# A Minibinder on a Streptomyces Adenylyltransferase Domain

The surface this binder covers is mostly helical, a patch of aliphatic and aromatic side chains interspersed with polar and charged ones. It belongs to an aminoglycoside adenylyltransferase domain-containing protein from Streptomyces. The binder has 65 residues and meets the patch mainly with its second helix.

Target sequence: MIAASDTAKLLGAIRESVREHSDGEGHLADNRVLNGCRSVAFCCTQQWVAKRRAGRDVAAVSVEFRPLIEAAMQSFERPRSAAEPLPADAVREFLGWVGDRVEKAIGAAGA

Starting binder: NVKAEGKTEEEVEAFLRRLKRLAKELQKEGVQESTIKLILKFIFAWTLAGVPDEEADRVIDEILS

Folding the sequences together gives this model.
């Protein structure tokens, strides 16, 4: 349960994490994409849900990023030795979009 | 003990020490424990890839205990 007075701290923590982890390269990019989905879902519902559920929810409403998110979920479900890199530019673009949504949520909370 | 993709054991331990410090700072500021737990879960999830959520929860509970 989140107290309303603490929402700004939670969104701030997400913002800093998105900024720190916006690199699109490497086989660990699936973790970043799925945590991006969790962050967008949190902005909408104030629930930090599991990576697979968040991935499904965001992919359902984002035609543009659906293929990337589905690839991230497939990669997440494979052993790390079998994981393949996601397209770095697509990952960076998605994480930029996540950052924009988090900033909007922060602005709305402050208003 | 915690194994994360792309990080050495030393890097993970240093990260966990920083989480403990952050938790203490938030407690000192009067932040509710449930909020502190979520903040640590966010940072943990973004930083330590390959750690199952259940293990992350246990580690965070230990930090807060």

Structures and outcomes alike are computed, not measured: each effect comes from comparing predicted interfaces. Every round edits the running best, initially the starting binder, and is judged against it.

## Round 1: Ala49 to Gly

Changing Ala49 to Gly leaves predicted affinity about the same. In a binder loop, alanine rests against target Leu28 and Asn31; glycine gives up that packing and makes a backbone hydrogen bond to target Lys51. Contacts elsewhere shift both ways, and the gains may offset the losses. Ala49 stays.

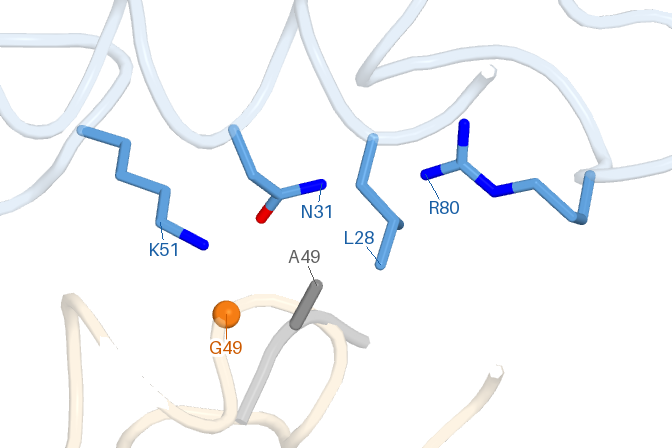
Ala49 to Gly, with the old side chain gray, the new residue orange, and target Leu28, Asn31, Lys51 and Arg80 blue. Only one of the repeated predictions is pictured each time, with dashes for its possible hydrogen bonds; only those that persist from model to model count as bonds in the text.

## Round 2: Thr47 to Gln

With Thr47 to Gln, predicted affinity falls. Threonine, on helix 2, only grazes target His21, whereas glutamine lies against it and hydrogen-bonds to target Glu20. Among other shifts, binder Thr35 and Ile39 lose their packing on target Leu10 and Ala13, respectively. The longer side chain may gain its polar contact by disturbing the helix's seating. The edit is dropped.

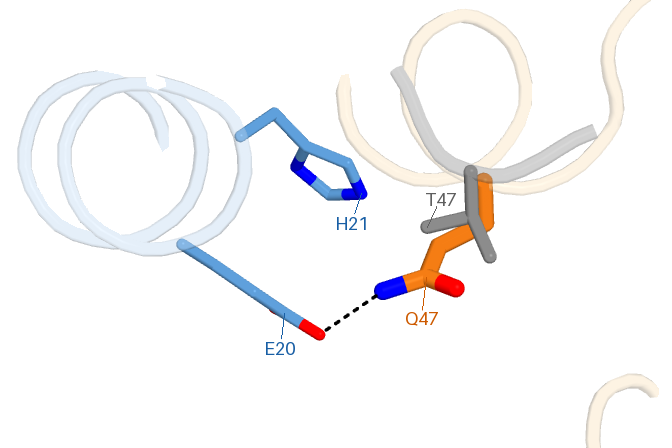
Thr47 to Gln beside target Glu20 and His21.

## Round 3: Ser34 to Trp, Ile39 to Trp, Phe42 to Tyr

Together, Ser34 to Trp, Ile39 to Trp and Phe42 to Tyr are predicted to destabilize the complex greatly. All lie on helix 2. Trp34 reaches target Met1 and Ile2, and Trp39 retains isoleucine's partners. Tyr42 hydrogen-bonds to target Ser39 and the Ile14 backbone but loses target Leu10 and Phe42. A buried hydroxyl or excess bulk could be responsible, and none of the edits is kept.

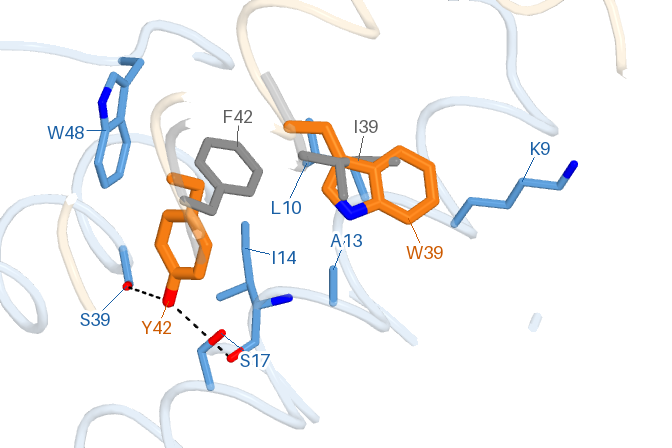
Phe42 to Tyr and Ile39 to Trp among target Lys9, Leu10, Ala13, Ile14, Ser39 and Trp48.

## Round 4: Ile39 to Phe, Ile43 to Val, Ala45 to Lys

Predicted affinity falls sharply with Ile39 to Phe, Ile43 to Val and Ala45 to Lys. Beforehand, these helix 2 residues meet the target in different ways: Ile39 covers Lys9, Leu10 and Ala13, Ile43 skims Ser17, and the Ala45 backbone hydrogen-bonds to Asn31 and Asn35. The edited binder cannot be placed reliably, so its contacts offer no explanation. The running best stands.

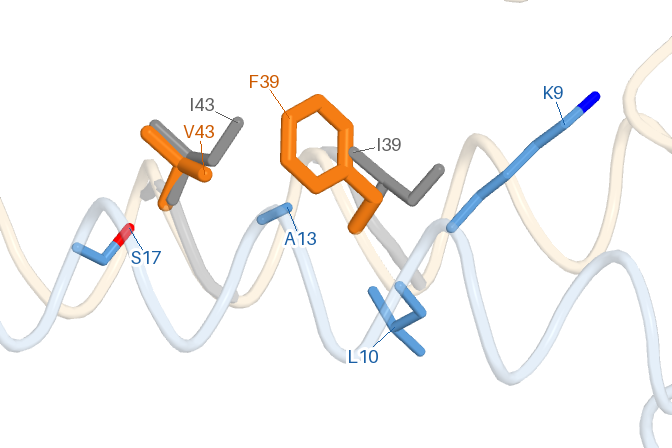
Ile39 to Phe and Ile43 to Val with target Lys9, Leu10, Ala13 and Ser17.

## Round 5: Val31 to Ala

When Val31 is changed to Ala, predicted affinity rises. This loop position touches target Lys9 with either side chain, and binder Leu26 on helix 1 now joins it. Removing two methyl groups plausibly lets the binder settle around the lysine's aliphatic stem. The design with Ala31 becomes the running best.

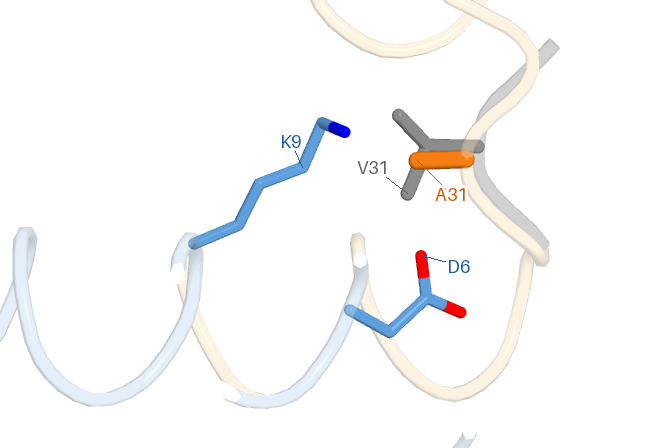
Val31 to Ala near target Asp6 and Lys9.

## Round 6: Lys41 to Met

Lys41 to Met is predicted to destabilize the complex strongly. The lysine extends from helix 2 to lie against target Trp48, which methionine hardly reaches, and binder Trp46 also loses target Leu95. Lysine can offer an aromatic ring both a hydrocarbon chain and a positive charge, which may be why a neutral replacement serves poorly. Lys41 is retained.

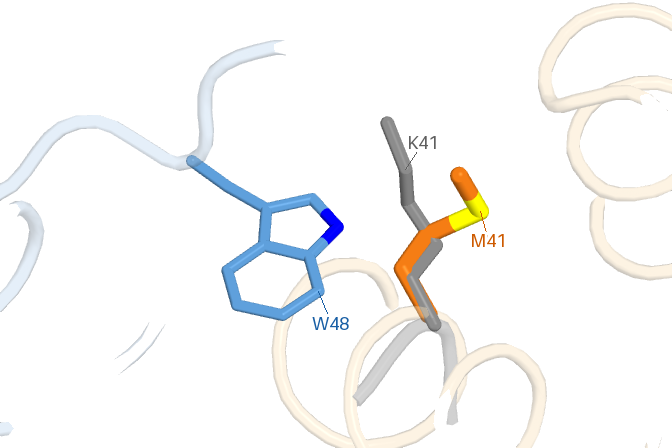
Lys41 to Met next to target Trp48.

## Round 7: Leu26 to Phe, Glu29 to Asp, Thr35 to Val

Combining Leu26 to Phe, Glu29 to Asp and Thr35 to Val makes predicted affinity fall. Target Lys9 loses its salt bridge with Glu29 of helix 1 and its packing with binder positions 26 and 31. On helix 2, Val35 still touches target Asp6 and Leu10 but lacks the hydroxyl to hydrogen-bond to Asp6. Any of these losses could matter, and the set is discarded.

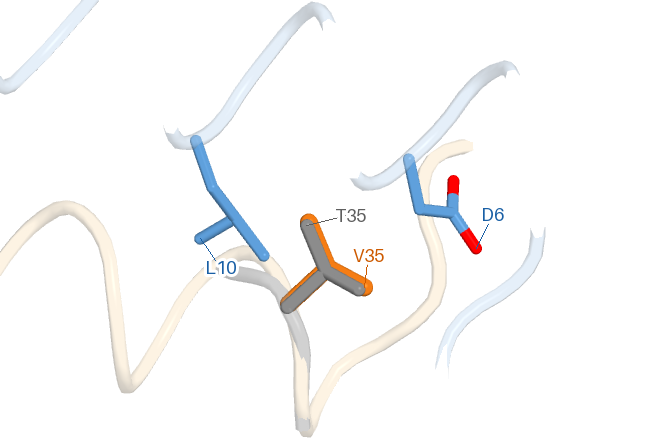
Thr35 to Val with target Asp6 and Leu10.

## Round 8: Gly6 to Pro, Leu38 to Ala, Ile43 to Ala

The edits Gly6 to Pro, Leu38 to Ala and Ile43 to Ala are predicted to destabilize the complex. On helix 2, Ala38 keeps little of leucine's contact with target Leu10, while position 43 remains marginal at target Ser17. Binder loop position 6 has no lasting contact either way, but neighbouring Glu5 loses its salt bridge to target Arg80. Thinner packing or a reshaped loop may be the cause. Nothing carries forward.

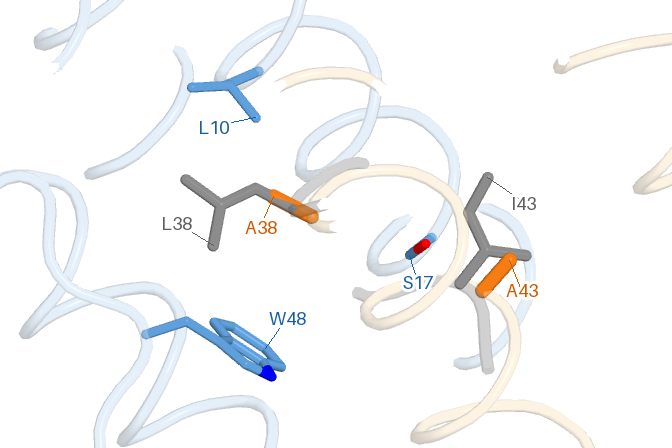
Leu38 to Ala and Ile43 to Ala alongside target Leu10, Ser17 and Trp48.

## Round 9: Glu5 to Pro, Lys41 to Ala, Trp46 to Phe

After Glu5 to Pro, Lys41 to Ala and Trp46 to Phe, predicted affinity falls steeply. Pro5 cannot form the salt bridge to target Arg80, and Ala41 scarcely meets target Trp48. On helix 2, Phe46 keeps target Ser17, Val18, His21 and Asn35 but loses Arg32, Gly36 and Leu95, suggesting that a single ring underfills the pocket. The three effects cannot be separated, and all three edits are dropped.

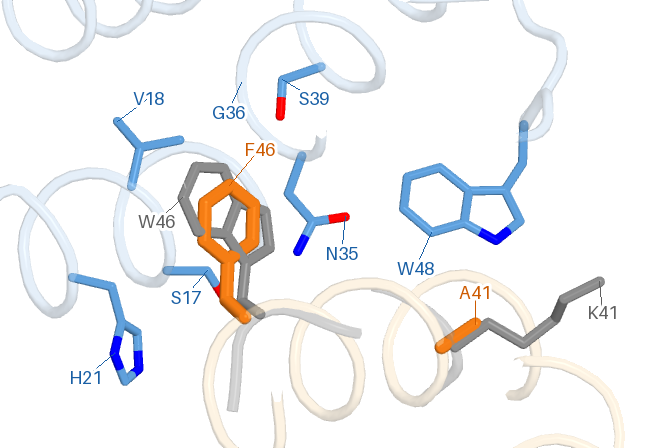
Trp46 to Phe and Lys41 to Ala amid target Ser17, Val18, His21, Asn35, Gly36 and Trp48.

## Round 10: Ala31 to Ile, Phe42 to Tyr, Asp53 to Ala

Ala31 to Ile, Phe42 to Tyr and Asp53 to Ala bring a large fall in predicted affinity. Ile31 adds contact with target Asp6 but restores bulk where trimming was favored. Tyr42 again hydrogen-bonds to target Ser39 and again loses target Leu10 and Phe42. On helix 3, Ala53 forfeits the salt bridge to target Arg38. Each is a plausible contributor, and the running best is unchanged.

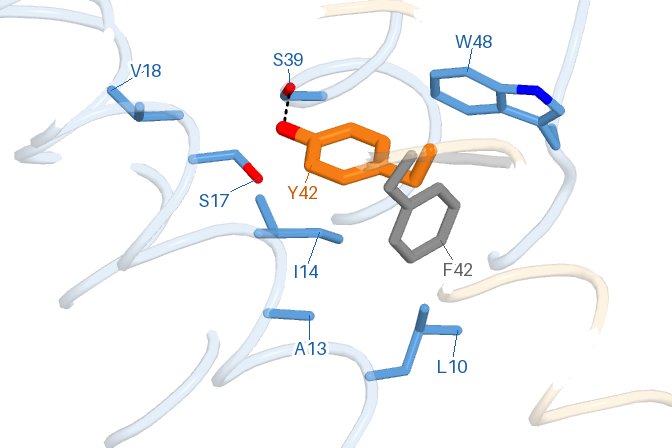
Phe42 to Tyr with target Leu10, Ala13, Ile14, Ser17, Ser39 and Trp48.

## Round 11: Lys41 to Phe, Phe42 to Ile, Trp46 to Ser

Changing Lys41 to Phe, Phe42 to Ile and Trp46 to Ser is predicted to destabilize the complex severely. The original residues span much of the target's hydrophobic patch, including Leu10, Ile14, Val18 and Trp48. No dependable arrangement emerges for the variant, so it is only an inference that removing two rings from their pockets unseats helix 2. The variant is set aside.

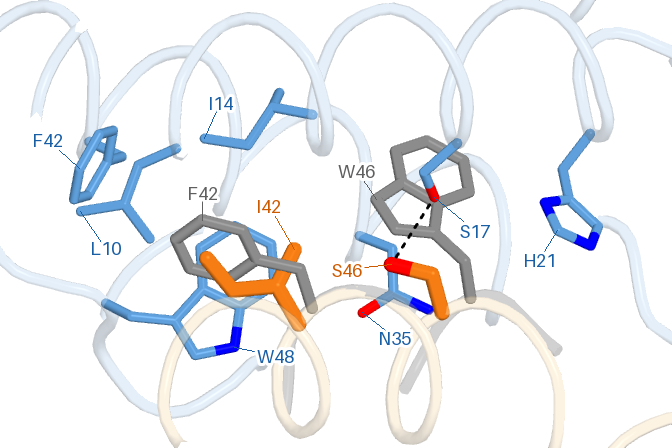
Trp46 to Ser and Phe42 to Ile with target Leu10, Ile14, His21, Asn35, Phe42 and Trp48.

## Round 12: Ile39 to Val

With Ile39 to Val, predicted affinity holds roughly steady. Valine, one carbon smaller, loses target Lys9 but still covers Leu10 and Ala13. Those two nonpolar contacts appear to supply most of what this position contributes. With no clear gain, Ile39 remains.

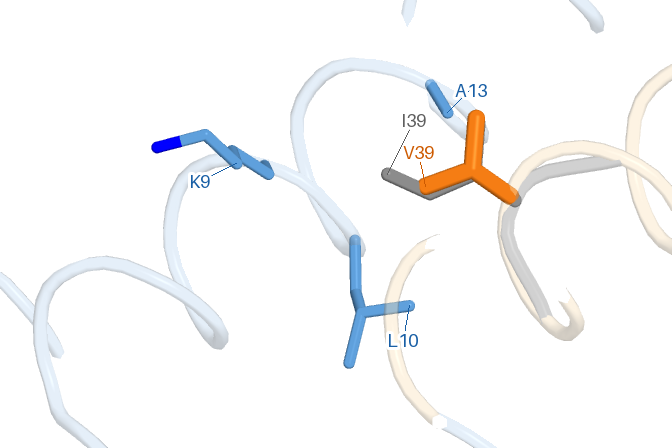
Ile39 to Val beside target Lys9, Leu10 and Ala13.

## Round 13: Asp53 to Ser

Asp53 to Ser is predicted to destabilize the complex. Aspartate pairs with target Arg38, whereas the short, neutral serine makes no persistent contact. Binder Leu38 gains packing on target Phe42, apparently too little to compensate. As a lone edit, this supports a real role for the salt bridge in the model, and Asp53 stays.

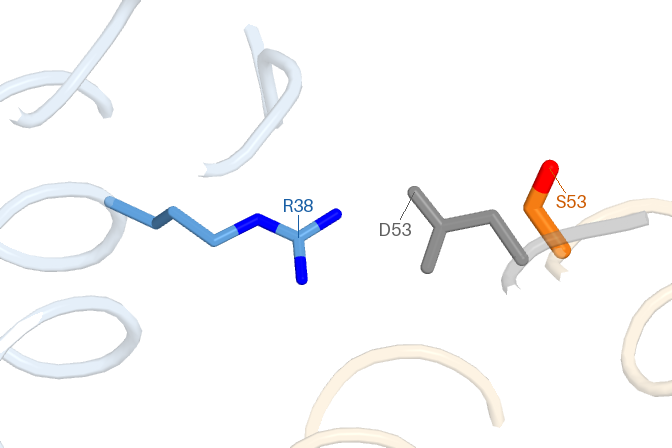
Asp53 to Ser near target Arg38.

## Round 14: Leu38 to Arg, Phe42 to Trp, Thr47 to Gln

Under Leu38 to Arg, Phe42 to Trp and Thr47 to Gln, predicted affinity falls far. Binder Arg38 still touches target Leu10 but brings a charge to a nonpolar spot. Trp42 gains target Arg38 and Ser39 while losing Leu10, and Gln47, already unfavorable alone, hydrogen-bonds to target His21. Charge and crowding may both contribute. None of the edits is adopted.

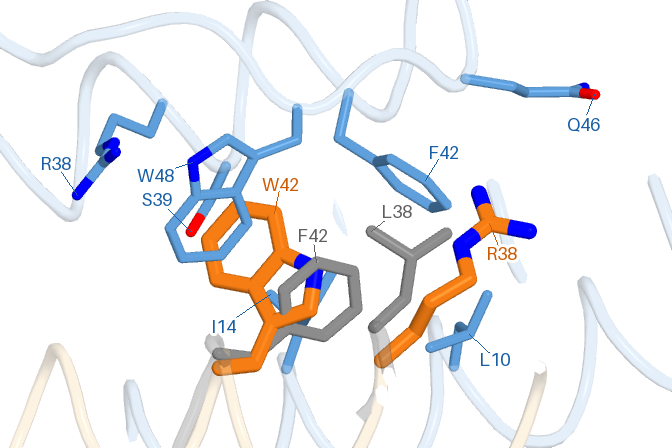
Phe42 to Trp and Leu38 to Arg among target Leu10, Ile14, Arg38, Ser39, Phe42 and Trp48.

## Round 15: Ala45 to Ser, Ala56 to Met, Asp57 to Glu

Together, Ala45 to Ser, Ala56 to Met and Asp57 to Glu are predicted to stabilize the complex. Ser45 preserves the backbone hydrogen bonds to target Asn31 and Asn35 and adds side-chain bonds to target Asn35 and Arg38. From helix 3, Met56 reaches target Trp48, which alanine did not, while position 57 has no steady partner before or after. Binder Leu38 and Phe42 also broaden their packing. The hydroxyl and the long nonpolar chain are the likely contributors, though neither is tested alone. All three edits enter the running best.

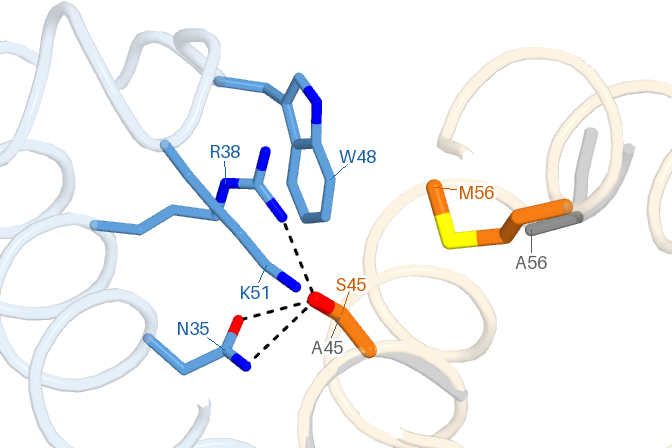
Ala45 to Ser and Ala56 to Met with target Asn35, Arg38, Trp48 and Lys51.

## Round 16: Glu29 to Val

On changing Glu29 to Val, predicted affinity falls sharply. Glutamate lies along target Lys9, which valine merely brushes. Farther away, binder Ser45 and Trp46 lose hydrogen bonds to target Asn35 and Ser39, respectively, and binder Met56 leaves target Trp48. Losing a long acidic side chain beside the lysine may shift the whole binder. Glu29 is kept.

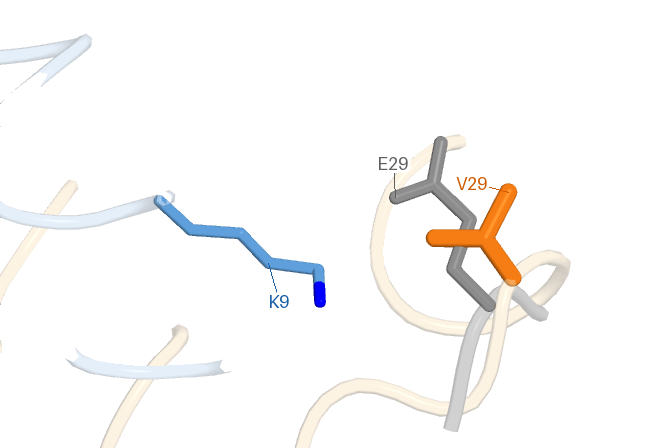
Glu29 to Val next to target Lys9.

## The resulting design

The overall best is the design from round 15, carrying Val31 to Ala, Ala45 to Ser, Ala56 to Met and Asp57 to Glu. Its predicted affinity is far above that of the starting binder, and its interface is modelled with confidence.

Final binder: NVKAEGKTEEEVEAFLRRLKRLAKELQKEGAQESTIKLILKFIFSWTLAGVPDEEMERVIDEILS

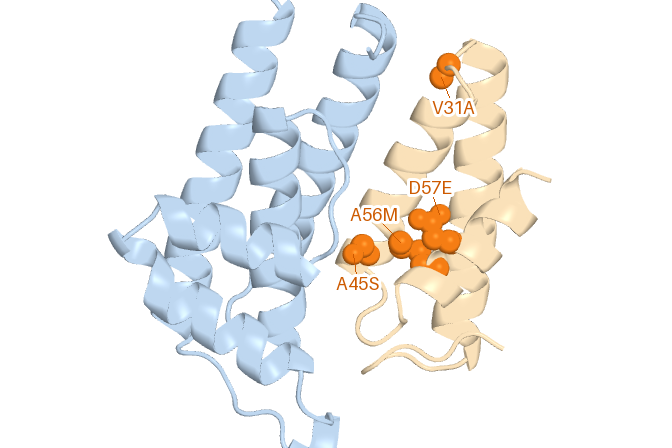
The whole final complex, with the target pale blue, the binder pale orange, and side chains that differ from the start as orange spheres.

## What this target wants from a binder

The predictions favor a helix with two aromatic anchors: binder Phe42 against target Leu10, Ile14, Phe42 and Trp48, and binder Trp46 among target Val18, His21, Asn35 and Leu95. Every variant that replaces either fares far worse, although always with other edits present. Beside them, the favored binder has leucine at 38, isoleucine or valine at 39, and lysine at 41 against target Trp48.

Around this core, the predictions favor matched polar partners. Target Arg38 is best served by binder Asp53, and target Lys9 by a long acidic Glu29 with a small Ala31 nearby, while binder Thr35 offers target Asp6 a hydroxyl. Ser45 and Met56 extend the interface as part of a jointly favorable set.

The single edits to avoid, by these predictions, are valine at 29, methionine at 41, glutamine at 47 and serine at 53. Combined edits also argue against tyrosine or tryptophan at 42 and smaller side chains at 46. An added hydrogen bond does not ensure higher predicted affinity, particularly when existing packing is displaced to make it.